The target is adenosylcobinamide kinase from Eubacteriales.

Target sequence: MVVTVTGGSGSGKSRMAEEISQALCGGRKLYIATMIVCDEESRKRMERHQRQRAGMYFETVERPFGLERLTFKEKERLILLECMSNLIANELYGGENFAMRDPKETKETIIRGIGHLREHAEHLVVVSNEMFRNGTYSVEMNDYLKVAGQVDRYLAGCSDIVIESVFGIPYFWKREKRLWLEKGKWLWDKEE

Starting minibinder: MSSSDEENEKIISRLRKQIDRIHKAIDDLEENDGDDPNAQELIEMLEKKIAEFEIILAELEQQ

The predicted pose of the binder on its target:
Amino acid sequence: MVVTVTGGSGSGKSRMAEEISQALCGGRKLYIATMIVCDEESRKRMERHQRQRAGMYFETVERPFGLERLTFKEKERLILLECMSNLIANELYGGENFAMRDPKETKETIIRGIGHLREHAEHLVVVSNEMFRNGTYSVEMNDYLKVAGQVDRYLAGCSDIVIESVFGIPYFWKREKRLWLEKGKWLWDKEE
Amino acid sequence: MSSSDEENEKIISRLRKQIDRIHKAIDDLEENDGDDPNAQELIEMLEKKIAEFEIILAELEQQ
Repeated sequence: MVVTVTGGSGSGKSRMAEEISQALCGGRKLYIATMIVCDEESRKRMERHQRQRAGMYFETVERPFGLERLTFKEKERLILLECMSNLIANELYGGENFAMRDPKETKETIIRGIGHLREHAEHLVVVSNEMFRNGTYSVEMNDYLKVAGQVDRYLAGCSDIVIESVFGIPYFWKREKRLWLEKGKWLWDKEE
Repeated sequence: MSSSDEENEKIISRLRKQIDRIHKAIDDLEENDGDDPNAQELIEMLEKKIAEFEIILAELEQQ
């Protein structure tokens, strides 16, 4: 199952994605963190978050960019990717030795990376920024928005489920498989 | 002349250019969508990215 969880800052999207991940897989899960660790303070924050997630059987891999180059000995039960906004910025502006990349090259690199994760996971859960906005941004205004819009369209197309989180309340934009919240518990139907 | 020093100067030059690109992206968002809370969220993320890149730049410049 491919699930994209979207929402704004403070929307509960990260917790919702973690809870959905636990419902889809009760065992070991791979958590791909796209945060750049550039000093001791950010290292301490990353380590604190890893300890908080350890109780949910997440193993953390720090991967700011270059998802396509991750190696897997075997197919993962579940990968949780958090988050697309950092990944887009890291690929567009950062990358290997901060080499200049245009939006087309950046988008293609990210899409190949997501595709690589899909091939190596039974379940993929992606945390993204707010998707499907009515005319708020001009996608052609800057390179970041061009890439974000194209990646959002890709995720909408390849995801079985797209959920917007608003104060921890799920709003389904796409629901091609059975996944639902009932009395605070995520349930799914792996039958059929 | 050191080959290592020449490579570091290239990385420093690229990093400064990338910081400038992020500033332009923020300026565009503020000019066109400044009152939108979702644009402000993106601006905050991009400002954080600049801060991260500036830390890396400072470390490279001290070599």

All the complexes described here are computer models, and every binding outcome is a prediction drawn from them rather than a measurement.

Owing to A25→F, K48→N and E52→Y, the complex is predicted to stay about as strong as before. On the binder's first helix, F25 reaches target N142, Y144 and L145, where alanine offered little contact. On the second helix, Y52 adds target I36 to its contact with C38, while position 48 stays clear of the target. The extra contact brings no net gain, so the starting design remains the parent sequence.

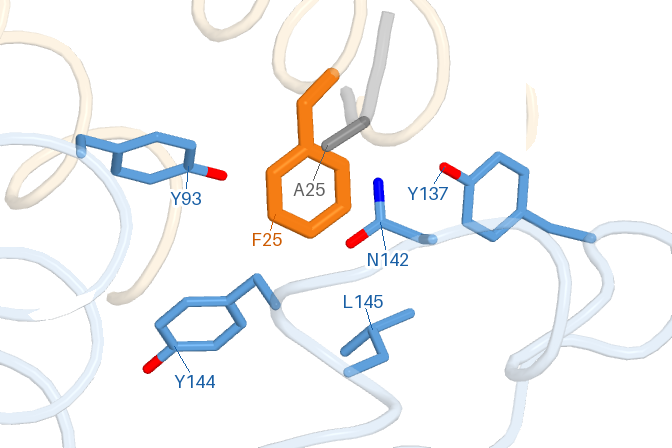
A25→F beside target Y93, N142, Y144 and L145, with the old side chain gray, the new one orange and target residues blue. Here and below, any dashes link polar atoms that lie close in one sampled model; a bond that most other predictions lack is treated as absent in the text.

Introduced into the binder, R14→N, Q18→N, D33→F and K48→N give an improved predicted affinity. N14 gains a hydrogen bond to the backbone of target N97 and touches A99 as well as F98. N18 still bonds to the target backbone at Y93 and F98, though it gives up A99 and M100. Short amides may suit this stretch of exposed backbone. F33 puts a ring in place of a charge against target Y137, and N48 again makes no lasting contact. All four edits enter the parent sequence.

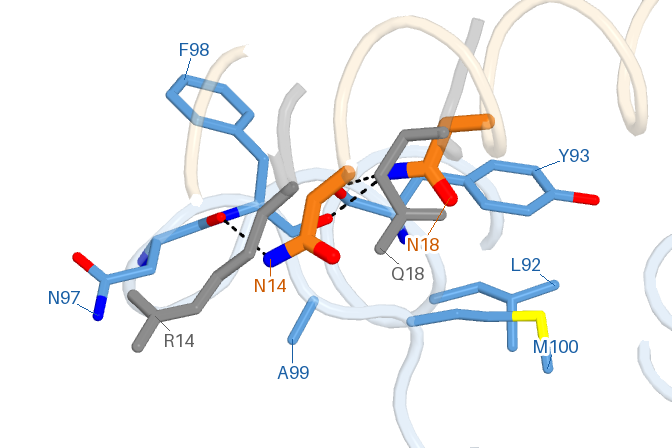
Q18→N and R14→N near target Y93, N97, F98, A99 and M100.

Introducing R21→L, A25→F and A51→K into the binder raises its predicted affinity for the target. L21 mostly withdraws from target Y93 and M100, while F25 again settles against N142, Y144 and L145. K51, replacing an alanine that made no steady contact, touches target C38 and forms a salt bridge with D39. Binder D28 also gains a hydrogen bond to target Y137. Burial and charge pairing plausibly both help, although F25 made the same contacts in the first mutant without a net benefit. This mutant becomes the parent sequence.

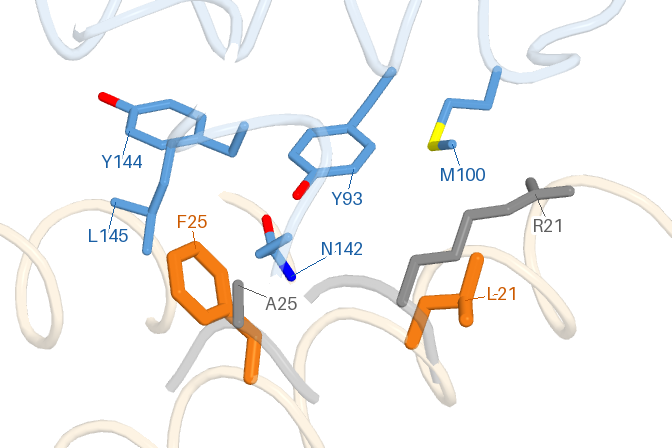
A25→F and R21→L with target Y93, M100, N142, Y144 and L145.

Carrying N14→R, N18→Q and N38→D, the binder is predicted to bind worse than the parent sequence. The first two edits restore starting residues, and R14 loses the bond to target N97. Binder N38, early in the second helix, had nestled among target G8, N129 and M131, hydrogen bonding to N129 and the backbone of E130. Aspartate's side chain cannot donate such bonds and brings a negative charge close to target E130, a likely penalty. The parent sequence is kept.

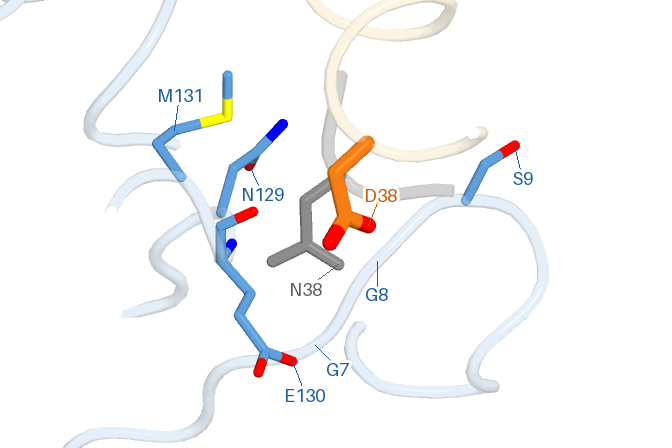
N38→D among target G8, N129, E130 and M131.

Owing to L15→F, F25→W and F33→W, the complex is predicted to weaken greatly, and the binder cannot be placed reliably. In the parent sequence, these positions meet target F98, the N142/Y144/L145 patch and the M131/F132/Y137 patch, respectively. Each edit adds bulk, so crowding is plausible but cannot be checked. The edits are dropped.

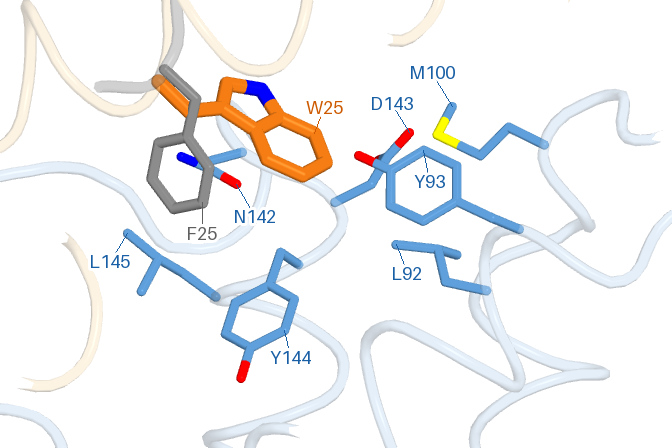
F25→W near target Y93, N142, Y144 and L145.

Introduced into the binder, F25→S, D28→I, E52→W and F53→Y severely compromise predicted affinity. Serine trades the ring's broad contact for a hydrogen bond to target N142. I28 reaches target V139, N142 and L145 but cannot bond to Y137. W52 adds contact with target F98, while Y53 loses Y93. The new contacts apparently fail to replace the old, and the parent sequence stands.

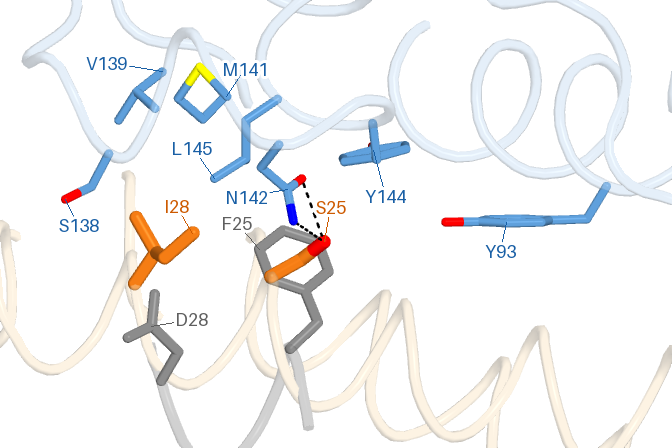
F25→S and D28→I beside target V139, N142, Y144 and L145.

Introducing N38→Q, L42→A and L46→E into the binder sharply lowers its predicted affinity, and it docks differently. Q38 leaves asparagine's hydrogen-bond network for target F167. A42 only grazes target V166 and F167, whereas leucine lay against M131 and Y144. E46 ends up near the like-charged target E164. Losing both a polar and a hydrophobic anchor may explain the move. None of these edits is kept.

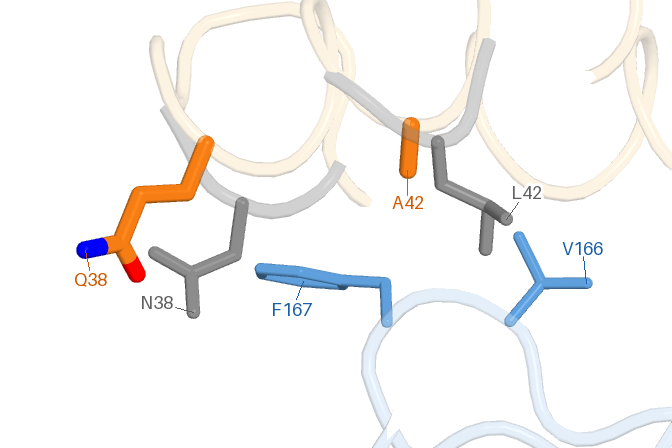
N38→Q and L42→A near target V166 and F167, with the old binder laid onto the new pose.

Carrying K10→E, F25→Y and K49→D, the binder is expected to bind far worse than the parent sequence, and its position is uncertain. K10 had only brushed target N97, but K49 lay against A89 and hydrogen bonded to N90, a role that short, acidic aspartate seems unlikely to fill. Y25 adds a hydroxyl at a largely hydrophobic patch. The cause is unresolved, and the mutant is set aside.

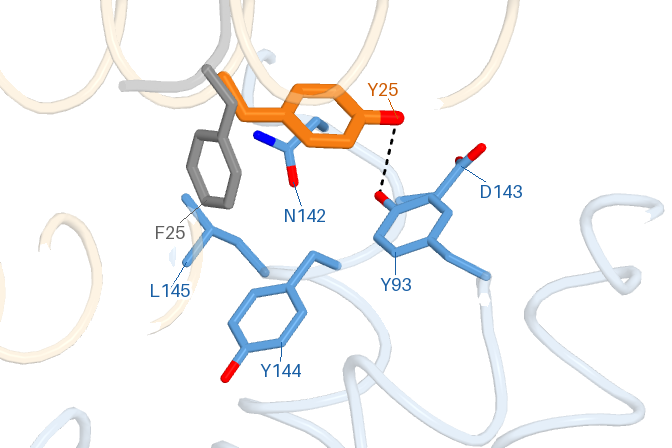
F25→Y near target N142, Y144 and L145.

Owing to N32→E, P37→L, Q40→S and E52→P, the modelled complex weakens greatly. E32 loses contact with target Y137, as do binder D28 and F33. L37 gives up proline's contact with target G8 and its backbone hydrogen bond to S9, while position 40 had little contact to lose. P52 keeps target C38 but loses I36, and a proline within the helix may distort it. The parent sequence is unchanged.

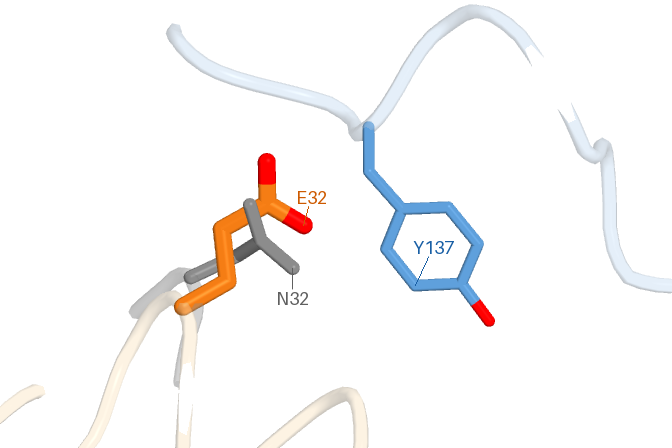
N32→E beside target Y137.

Introduced into the binder, K10→H, M45→Q and F53→M give a much poorer predicted affinity. Position 10 remains marginal. M45 had spanned target S85, N86, A89 and Y144, but polar glutamine keeps only N86. M53 holds target Y93 and loses F98. Thinner hydrophobic packing along the second helix is the likely cost, and the edits are discarded.

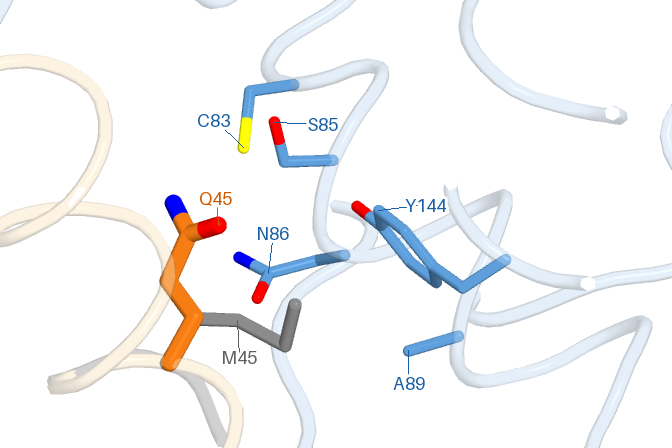
M45→Q among target S85, N86, A89 and Y144.

Introducing N14→I, L21→I, A39→S and E52→R into the binder lowers its predicted affinity steeply, leaving no dependable model of the complex. Isoleucine cannot reproduce N14's side-chain bonding to the backbone of target N97. The other edits alter a slight contact with target M100, add a hydroxyl where alanine met M131, and reverse the charge beside I36 and C38. Their separate effects are unknown, and the parent sequence stays.

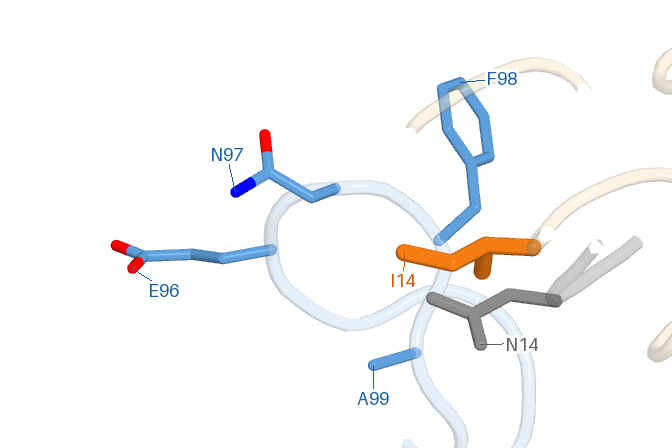
N14→I near target N97, F98 and A99.

Carrying F25→M, Q40→E and M45→G, the binder is predicted to bind far worse than the parent sequence. M25 keeps target Y144 but exchanges N142 and L145 for Y93, E140 and M141. Position 40 still only skims target S9. Glycine removes nearly all of M45's contacts and may loosen the helix. As with glutamine, the loss suggests that this site needs a long hydrophobic side chain. The mutant is not carried forward.

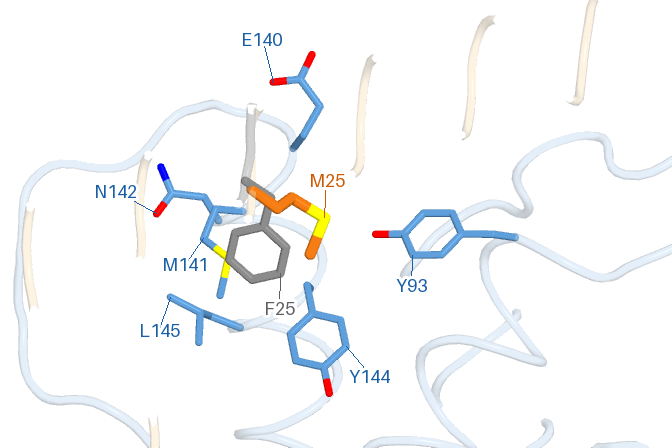
F25→M among target Y93, E140, M141, N142, Y144 and L145.

Owing to F25→H, E41→L and N48→W, the complex is expected to weaken greatly, with no trustworthy placement of the binder. E41 had formed a salt bridge with target K13 and a hydrogen bond to the backbone of S9, and leucine's side chain can make neither. H25 is smaller and more polar than phenylalanine, while W48 adds bulk where asparagine scarcely met target C38. Any of these could contribute, and the parent sequence is retained.

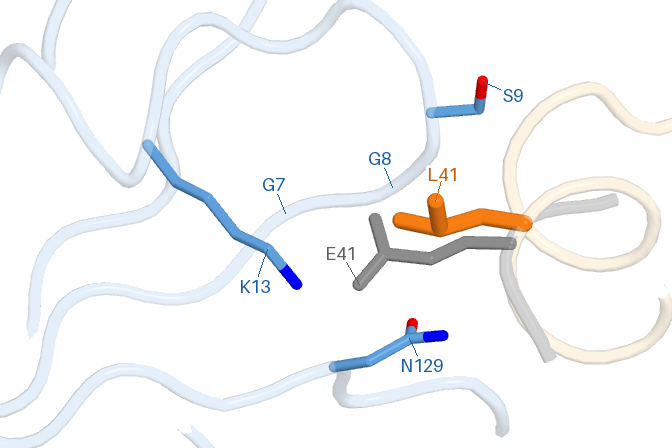
E41→L near target G8, S9 and K13, with the mutant laid onto the earlier design's pose.

Introduced into the binder, K10→M, L21→F, E44→D and K51→E compromise predicted affinity. M10 and F21 fit more closely against target N97 and M100, respectively, and D44 loses a faint contact with S9. E51 replaces the salt bridge to target D39 with a pairing of like charges, which may outweigh the added packing. These edits are dropped too.

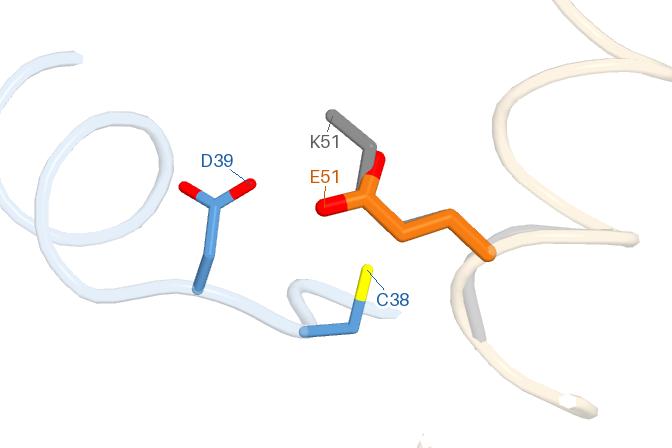
K51→E beside target C38 and D39.

Introducing I22→D, F33→Y and N38→G into the binder greatly lowers its predicted affinity and changes how it docks. D22 leaves isoleucine's hydrophobic contact with target Y93 and pairs with R133. Y33 keeps target Y137 but loses M131 and F132. G38 has no side chain to sustain the network around target N129 and E130, again suggesting that asparagine helps locate the binder. The parent sequence stands.

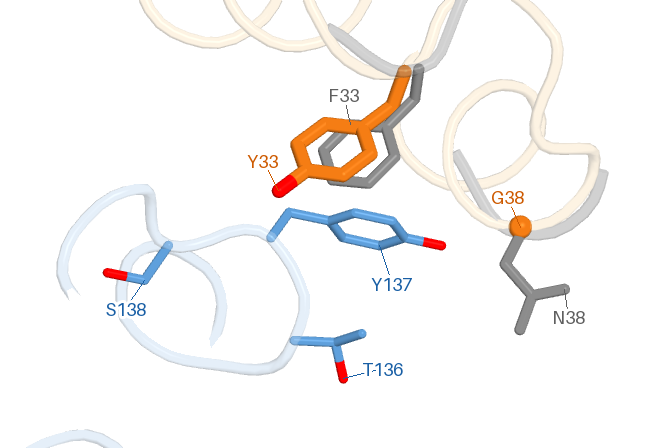
N38→G and F33→Y near target T136, Y137 and S138, with the old binder laid onto the new pose.

The best design overall is the third mutant, which carries R14→N, Q18→N, R21→L, A25→F, D33→F, K48→N and A51→K. It has a confidently modelled interface and is predicted to bind better than the starting design.

Final sequence: MSSSDEENEKIISNLRKNIDLIHKFIDDLEENFGDDPNAQELIEMLENKIKEFEIILAELEQQ

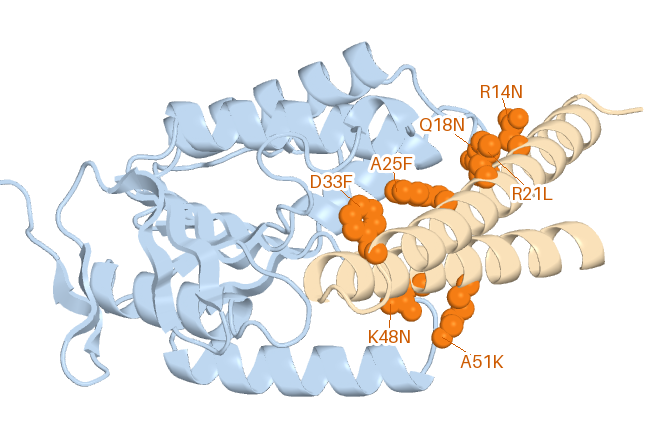
The whole final complex, with the target pale blue, the binder pale orange and side chains that differ from the start shown as orange spheres.

Because the edits came in groups, each position's role is an inference. The predictions favor hydrophobic side chains along both binder helices: F25 against target N142, Y144 and L145; F33 against M131, F132 and Y137; L42 against M131 and Y144; and M45 against A89 and Y144. Binder I11, L15, I22, F53 and I56 together cover target Y93 and F98.

They also favor well-matched polar partners. Binder N14 and N18 bond to the target backbone at Y93, N97 and F98, and binder N38 to N129 and E130. Binder D28 pairs with target Y137, E41 with K13, K49 with N90, and K51 with D39, while binder P37 meets target G8 and S9.

The predictions argue against acidic residues facing target E130 or D39, smaller or polar replacements at binder positions 42 and 45, and proline or glycine within the second helix. Every mutant that replaced binder F25, F33 or N38 is predicted to bind worse, even when the replacement was a close chemical relative.